Interviewer: The target is a DUF2283 domain-containing protein, with this sequence: MNSVRITYDSEGDTLYISFGQPRGGTGYQISDQILLRLEPAGCVPVGLTIFNFLHHINSGQGIELDDVDDDLATALASKPVSQFLRVRKHNGKLAAYLREPSLREAVST

The starting antibody Fv is: VH: QVQLVQSGAEVKKPGSSVKVSCKASGYTSTNYWINWVRQAPGQGLEWIGQIYAGNGDTNYNAKFQGRVTITVDKSTTTAYMELSSLRSEDTAVYFCAGTKGRYPYFPLRYWGQGTTVTVSS VL: DIQMTQSPSSLSASVGDRVTITCKASQDIDEFLAWYQQKPGKAPKFLIYYAFILKWGVPDRFSGSGSGTDFTLTISSLQPEDFATYFCQQYDEFPFTFGQGTKLEIK

Predicted structure:
Amino acid sequence: MNSVRITYDSEGDTLYISFGQPRGGTGYQISDQILLRLEPAGCVPVGLTIFNFLHHINSGQGIELDDVDDDLATALASKPVSQFLRVRKHNGKLAAYLREPSLREAVST
Amino acid sequence: QVQLVQSGAEVKKPGSSVKVSCKASGYTSTNYWINWVRQAPGQGLEWIGQIYAGNGDTNYNAKFQGRVTITVDKSTTTAYMELSSLRSEDTAVYFCAGTKGRYPYFPLRYWGQGTTVTVSS
Amino acid sequence: DIQMTQSPSSLSASVGDRVTITCKASQDIDEFLAWYQQKPGKAPKFLIYYAFILKWGVPDRFSGSGSGTDFTLTISSLQPEDFATYFCQQYDEFPFTFGQGTKLEIK
């Protein structure tokens, strides 16, 4: 899990992150702003899509997540995803915070 | 439902080897790791290493490197841990423990019942 | 290797009590910390990962908190089945390491 590819669509303000080799995966919309793709057979993240990226990173606010099952929570809490999202608990729900310096740097050049 | 069933208790002499088995059932693919952890009498837990069921990749605790070999037989879905040059301080309960997925840094979700290994002269 | 130190080593409490067990890592492990419960003669039981996420099916009287080096397991209202030994474990880097355990006994 050493190669990470980041692509930014400036027209849609959408950030795409791929973990490892290109592959298929199942997408789970875990909030209006975050789609997490997993390998079909487990809790291994293969990609992450962040909608309205600059809008959210400029606000600095956490993104409240929908209720997620154990596999999704495990993937969110994994090291590859944790490089870009930090998960916290707010009012009994999970929330994700964009890791500002690494993500803002990824799109500024 | 994932279940891990281990082989029975072993009594061994110093200098010999032991091979403990861990049969996995309920996994829907080979995308998982089997870890080995031991617990000496009245003591805490010590991680020995892990193996990926998909391709046999291993990570070992350096403390055991040179004495331990972890293998997996995909046709029987059984992992093995062999510890050689046994000493009395190797007397412990040996557990296998499984993850879900092929990422190696996951918590130990499923546990076998344990295998008691006694090393006595 | 990352050293994991639990406090206290043992604890006496009564049913209905609120108990807190701490775990300290020798270096920053972010949130990559799990908690396990073990009863005598049994395998450990997985309770919590990522410092605070309960495995599905674990009663919500269990909670975890912490980040970095200092972590806490809390049982809000102790039940008879909770008397056991509790272990923390880091999974930030190899070798995986465990705390020495906290034995929770009936008072």
């Amino acid at each position: 899990m050493n190669s990470v590819r980041i692509t930014y669509d400036s027209e849609g303000d959408t950030l795409y992150i791929s973990f490892g080799q290109p592959r298929g995966g199942t997408g789970y919309q875990i909030s209006d702003q975050i789609l997490l793709r997993l390998e079909p057979a487990g809790c291994v993240p293969v990609g992450l899509t962040i909608f309205n990226f600059l809008h959210h990173i400029n606000s600095g606010q956490g993104i409240e997540l929908d209720d997620v099952d154990d596999d999704l929570a495990t993937a969110l809490a994994s090291k590859p995803v944790s490089q870009f999202l930090r998960v916290r608990k707010h009012n009994g729900k999970l929330a994700a915070y964009l890791r500002e310096p690494s993500l803002r740097e990824a799109v500024s050049t | 439902q994932v279940q891990l069933v281990q082989s029975g208790a072993e009594v061994k002499k110093p200098g010999s080897s032991v091979k403990v088995s861990c049969k996995a059932s309920g996994y829907t693919s080979t995308n998982y790791w089997i870890n080995w952890v031991r617990q000496a009498p009245g003591q805490g837990l010590e991680w020995i290493g892990q193996i990926y069921a998909g391709n046999g990749d291993t990570n070992y605790n350096a403390k055991f490197q040179g004495r331990v070999t972890i293998t997996v037989d995909k046709s029987t879905t059984t992992a093995y841990m062999e510890l050689s040059s046994l000493r009395s301080e190797d007397t412990a309960v040996y557990f296998c423990a499984g993850t879900k997925g092929r990422y190696p840094y996951f918590p130990l979700r499923y546990w076998g019942q344990g295998t008691t290994v006694t090393v006595s002269s | 290797d990352i050293q994991m130190t639990q406090s206290p080593s043992s604890l006496s409490a009564s049913v209905g009590d609120r108990v807190t067990i701490t775990c300290k890592a020798s270096q920053d492990i972010d949130e990559f910390l799990a908690w396990y419960q073990q009863k005598p003669g049994k395998a450990p039981k997985f309770l919590i990962y990522y410092a605070f996420i309960l495995k599905w099916g674990v009663p919500d009287r269990f909670s975890g908190s912490g980040s970095g080096t200092d972590f806490t397991l809390t049982i809000s209202s102790l039940q008879p089945e909770d008397f056991a030994t509790y272990f923390c474990q880091q999974y930030d880097e190899f070798p995986f390491t465990f705390g020495q355990g906290t034995k929770l006994e009936i008072k």

Designer: All structures and binding changes here are a computational model's predictions, not experimental observations.

Interviewer: Numbering each chain sequentially, with H: for heavy and L: for light, the first candidate has Y to F at position L:50. What happens?

Designer: Computed binding goes down. In CDR-L2, L:Y50 rests against target A77 and V87, bridging a helix and a strand. Phenylalanine keeps the ring but lacks the hydroxyl, which suggests that group matters. The candidate has no reliable pose to show why.

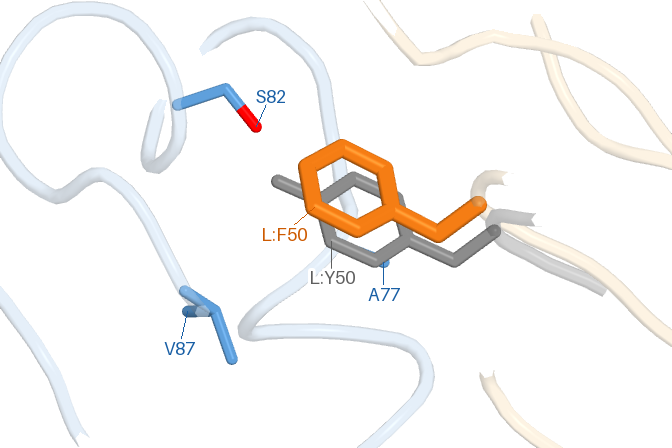
Y to F at L:50 near target A77, S82 and V87, with the old side chain gray, the new one orange and target residues blue. The close-ups each come from a single predicted structure, whose polar contacts are dashed; the description keeps to bonds found in a majority of the models.

Interviewer: What about W to Y at position L:56, in the same loop?

Designer: It is inferior by the score. L:W56 only grazes target D70, and the tyrosine candidate cannot be placed with certainty. So light a contact does not explain the loss.

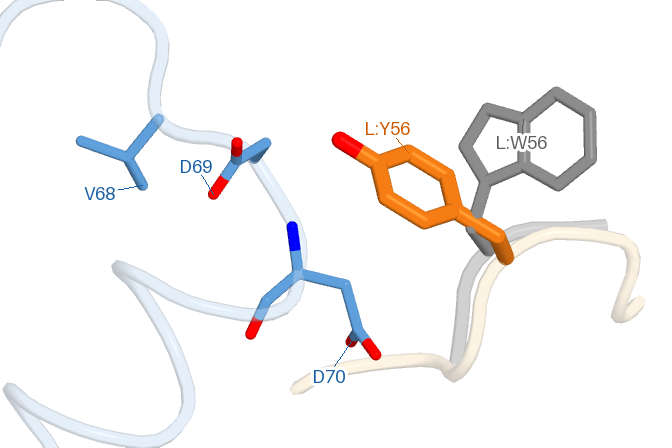
W to Y at L:56, beside target V68, D69 and D70.

Interviewer: And F to L at position L:32, in CDR-L1?

Designer: Computed binding goes down sharply. L:F32 lies against target S78 and K79. A flat ring can support the hydrocarbon stretch of a lysine, and branched leucine may do that poorly, though its own contacts are uncertain.

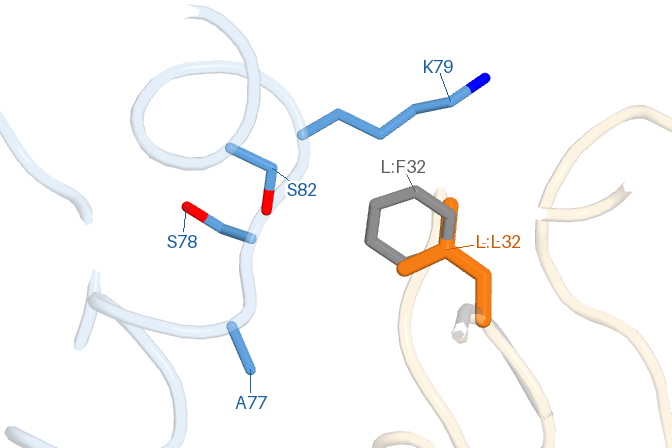
F to L at L:32, overlaid on the parent's pose with target A77, S78, K79 and S82.

Interviewer: How does Y to H at position L:49 fare?

Designer: That candidate is inferior by the score. L:Y49, a framework residue, covers A73 and T74 on the target helix and hydrogen-bonds to T74. Histidine is shorter and more polar, so it may not manage both jobs, but no dependable pose confirms this.

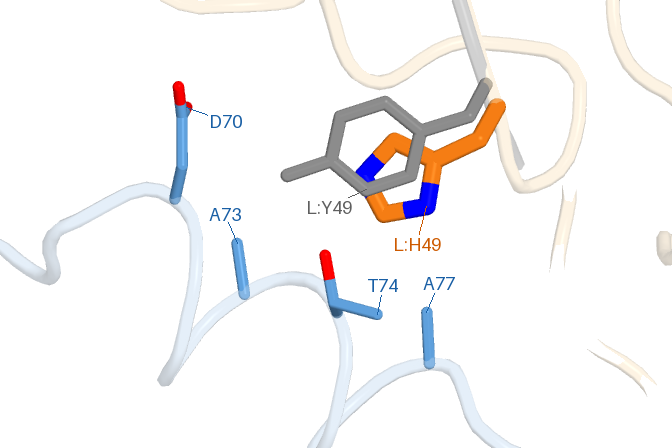
Y to H at L:49, with target D70, A73, T74 and A77.

Interviewer: Next is E to V at position L:31.

Designer: Down goes computed binding. From CDR-L1, L:E31 forms salt bridges with R86 and R88 on a target strand. The candidate's placement is unresolved, but uncharged valine cannot pair with either arginine, which is the likely cost.

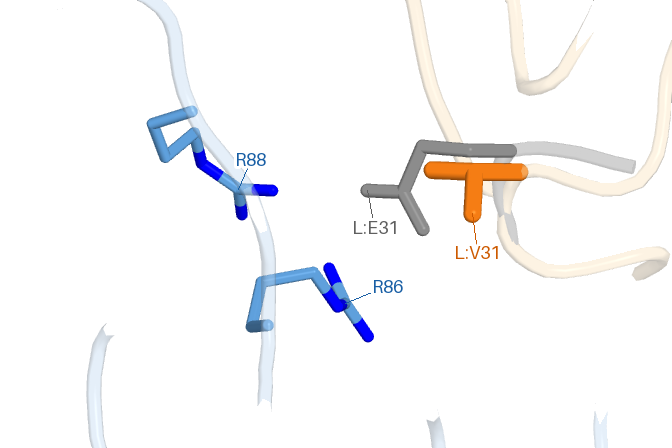
E to V at L:31, facing target R86 and R88.

Interviewer: In the heavy chain, what does F to W at position H:106 do?

Designer: Computed binding is about unchanged, so the starting design remains the parent sequence. In CDR-H3, H:F106 touches target C43 and T74. Tryptophan keeps T74 and trades C43 for A77 and S78, while H:K100 gains a salt bridge to target D70. The larger ring seems to fit without any net benefit.

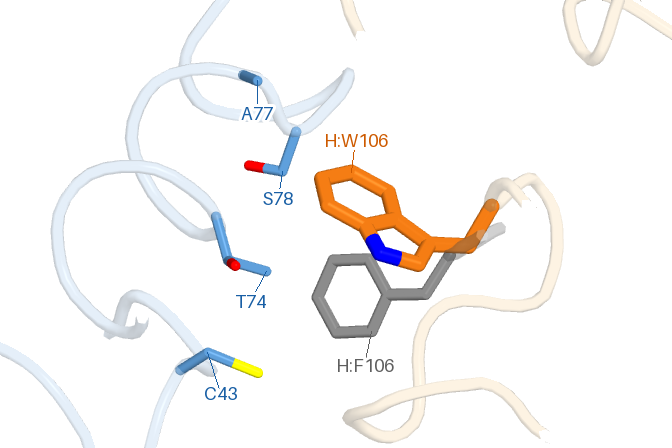
F to W at H:106, among target C43, T74, A77 and S78.

Interviewer: And E to D at position L:31?

Designer: Computed binding goes up, and this becomes the parent sequence. Aspartate keeps both salt bridges, to target R86 and R88. Elsewhere, H:Y105 now leans on target K79, and L:Y50 gains a hydrogen bond to target S82. Taken with the valine result, this suggests the site wants a negative charge, and that the shorter acid lets neighboring loops settle better.

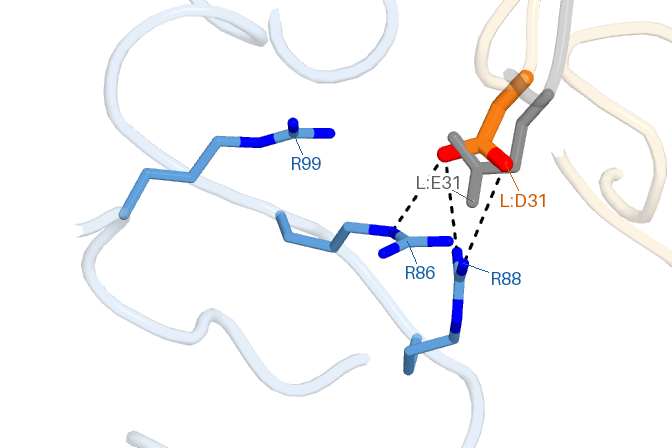
E to D at L:31, with target R86, R88 and R99.

Interviewer: What comes of N to S at position H:31, in CDR-H1?

Designer: The score is essentially level, and the edit is not kept. H:N31 just brushes target A41, and serine makes no lasting contact. There is apparently little to lose here in this parent.

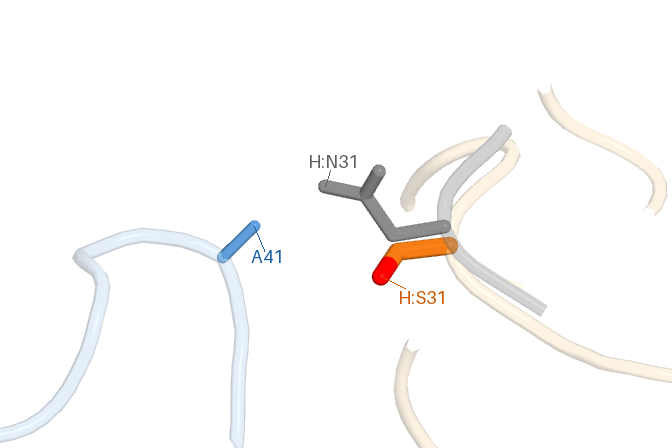
N to S at H:31, near target A41.

Interviewer: How about I to V at position L:53, in CDR-L2?

Designer: It is far inferior by the score. L:I53 has only glancing contact with target A73 and A77, and the valine candidate has no trustworthy pose. Those contacts do not account for so large a drop from removing one carbon. Isoleucine might help shape the loop, but that is conjecture.

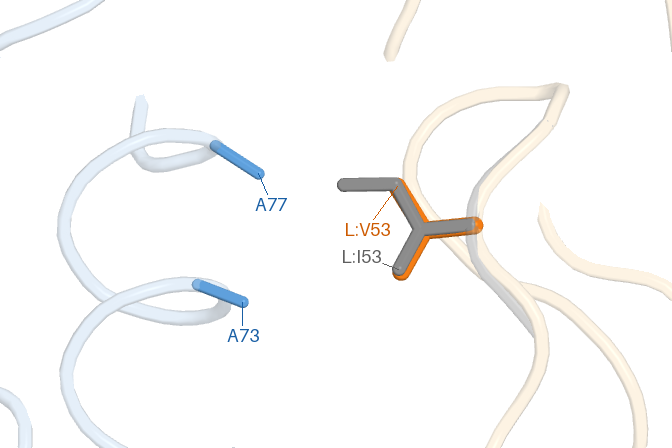
I to V at L:53, overlaid on the parent's pose with target A73 and A77.

Interviewer: What does F to Y at position H:106 give?

Designer: Computed binding holds about steady, and the parent sequence stays. H:F106 here touches target C43, T74 and S78. Tyrosine keeps the last two and hydrogen-bonds to the C43 backbone, but L:Y50 loses its bond to target S82. The gain and loss may cancel. All three aromatics perform similarly here.

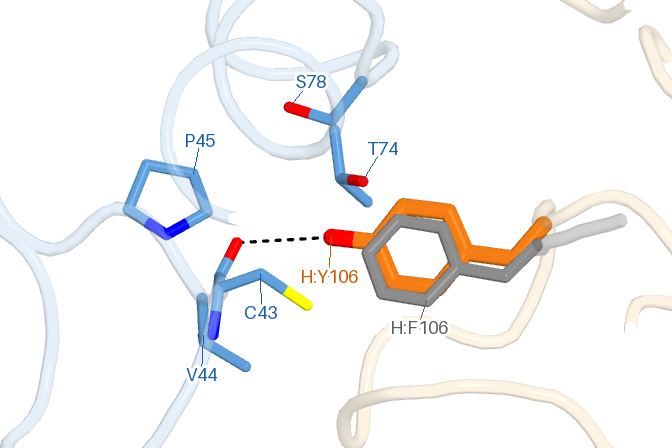
F to Y at H:106, with target C43, V44, P45, T74 and S78.

Interviewer: Still in CDR-H3, what about Y to L at position H:103?

Designer: This candidate is superior by the score and takes over as the parent sequence. H:Y103 sits against target K79 and P80. Leucine keeps P80, leaves K79 and reaches target M1 and V44. Those partners have nonpolar side chains, so a compact aliphatic residue plausibly suits them better than a long ring with a hydroxyl.

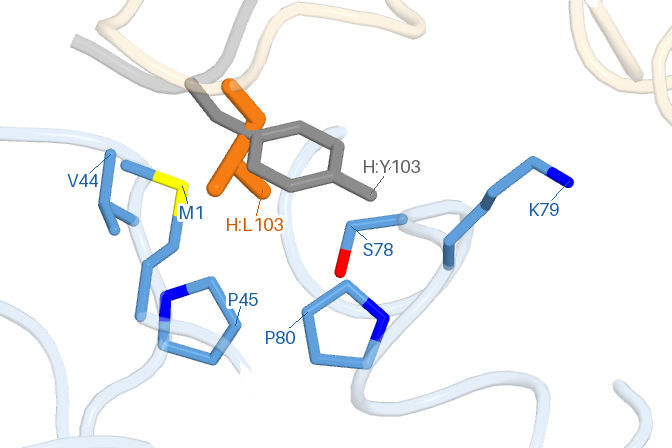
Y to L at H:103, among target M1, V44, P45, S78, K79 and P80.

Interviewer: And Y to V at position L:50?

Designer: Computed binding goes down a long way. L:Y50 now combines its contacts on target A77 and V87 with the hydrogen bond to S82. Valine has neither the ring's reach nor a hydroxyl, so it probably fails at both, although the model cannot settle on a pose.

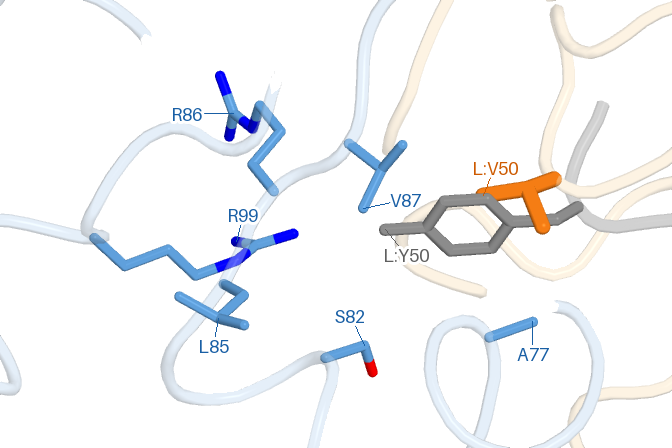
Y to V at L:50, with target A77, S82, L85, R86, V87 and R99.

Interviewer: How does F to L at position L:32 do in this parent?

Designer: Once more it is far inferior by the score. The ring now lies against target K79 and S82, and the leucine candidate's arrangement is again unclear. A large loss in two backgrounds strengthens the inference that the aromatic face matters.

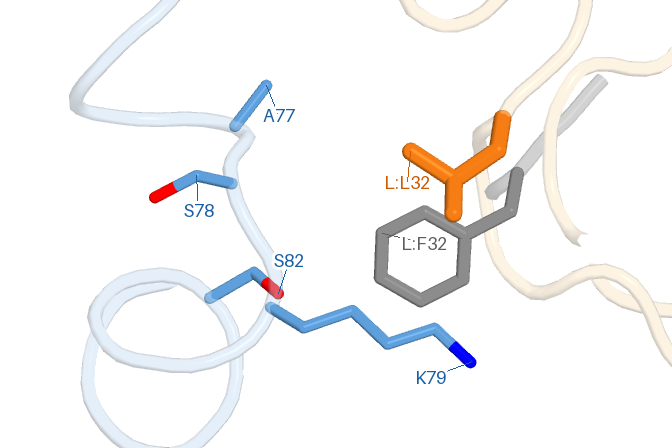
F to L at L:32, beside target A77, S78, K79 and S82.

Interviewer: What follows from F to I at position L:52, in CDR-L2?

Designer: Computed binding goes down steeply. L:F52 spreads across target strand residues V87, R88, K89 and L94. Isoleucine is also hydrophobic but may cover too little of that surface in this parent. With no reliable pose, that stays tentative.

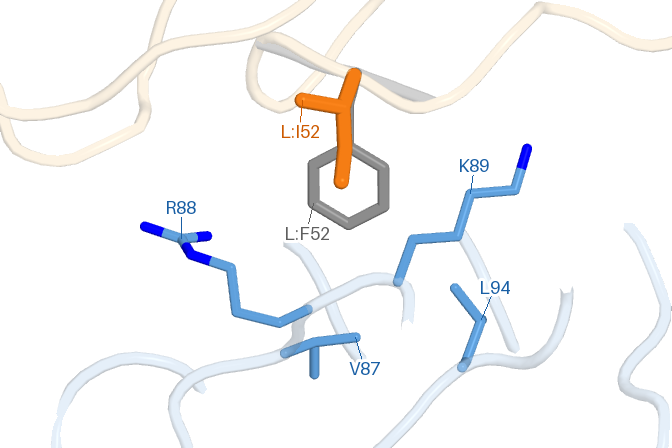
F to I at L:52, overlaid on the parent's pose with target V87, R88, K89 and L94.

Interviewer: And Y to H at position L:50?

Designer: By the score it is far inferior, so the parent sequence stands. Histidine offers a ring and polar atoms, but it may be too short to reach target S82 while covering A77 and V87. Its placement is uncertain. With phenylalanine and valine also losing, tyrosine's combination of length, ring and hydroxyl looks important.

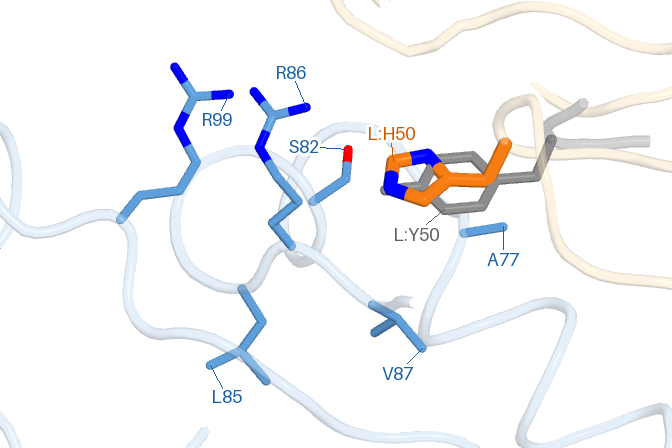
Y to H at L:50, with target A77, S82, L85, R86, V87 and R99.

Interviewer: What about R to G at position H:102, in CDR-H3?

Designer: Computed binding goes up, making this the new parent sequence. H:R102 has a salt bridge with target E39 and touches V44, but it also sits near the positive target R23. Glycine only skims V44. Meanwhile H:N31 hydrogen-bonds to E39, and H:K100 presses against target D70 and D71. Relief from repulsion, perhaps with added loop flexibility, seems to outweigh the lost salt bridge.

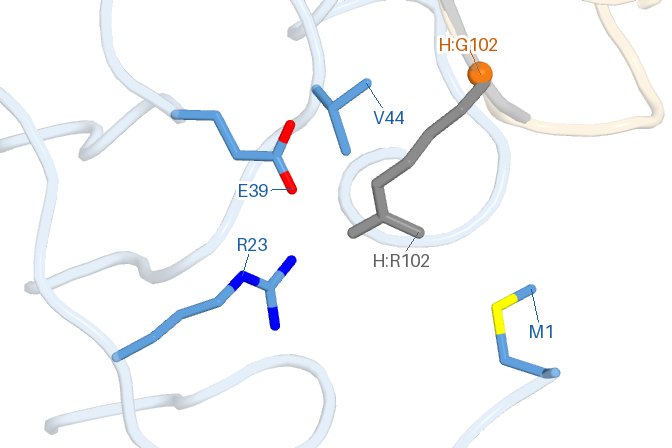
R to G at H:102, near target M1, R23, E39 and V44.

Interviewer: With that parent, what does F to I at position L:52 do?

Designer: Computed binding is about the same, and the edit is not carried forward. Isoleucine keeps only target R88, giving up V87, K89 and L94. Hydrogen bonds from L:Y49 to the target T74 backbone and from L:S67 to R88 also disappear. However, H:N31 bonds to the target A41 backbone and touches G42, and H:G102 forms a backbone hydrogen bond with G42. These gains may compensate. The same edit was very costly before H:G102, so its effect appears to depend on the background.

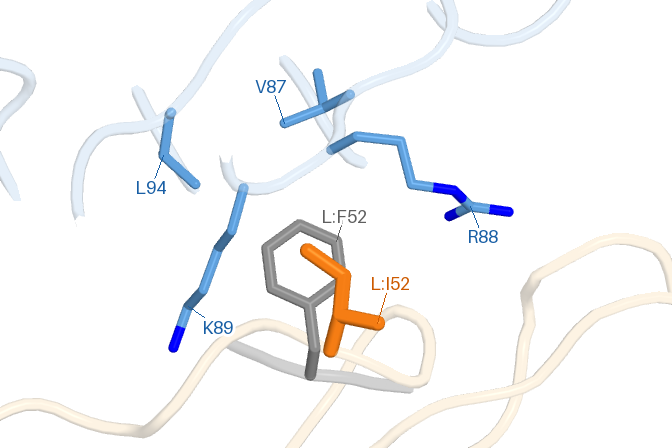
F to I at L:52, with target V87, R88, K89 and L94.

Interviewer: Which design is best overall?

Designer: The one combining E to D at position L:31, Y to L at position H:103 and R to G at position H:102. It is far superior to the start by the score, and its interface is predicted with confidence.

Its sequence is: VH: QVQLVQSGAEVKKPGSSVKVSCKASGYTSTNYWINWVRQAPGQGLEWIGQIYAGNGDTNYNAKFQGRVTITVDKSTTTAYMELSSLRSEDTAVYFCAGTKGGLPYFPLRYWGQGTTVTVSS VL: DIQMTQSPSSLSASVGDRVTITCKASQDIDDFLAWYQQKPGKAPKFLIYYAFILKWGVPDRFSGSGSGTDFTLTISSLQPEDFATYFCQQYDEFPFTFGQGTKLEIK

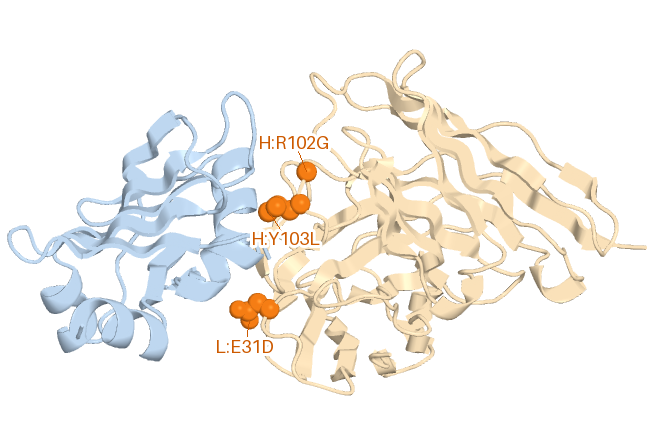
The final complex, with the target pale blue, the binder pale orange and side chains that differ from the start as orange spheres.

Interviewer: So what does this target want from a binder?

Designer: The predictions favor matched charges around an aromatic center. Acids meet the target's basic residues: L:D31 pairs with R86 and R88, L:D30 with R99, and L:D92 with K79. On the acidic side, H:K100 pairs with target D70 and D71, and H:R109 with D70. Of these, only L:31 is varied, and it prefers aspartate.

Between them, the predictions favor tyrosines at L:49 and L:50, which both cover the target surface and hydrogen-bond to it, and phenylalanine at L:32 against target K79. L:W56 and L:I53 are worth keeping despite their light contacts when edited. Phenylalanine is the safer choice at L:52, while H:106 accepts any of the three aromatics. Near target V44 and P80, leucine is favored at H:103, with glycine beside it at H:102.

They argue against shrinking the light-chain aromatics, removing the charge at L:31, or placing an arginine near target R23, even when it brings a salt bridge.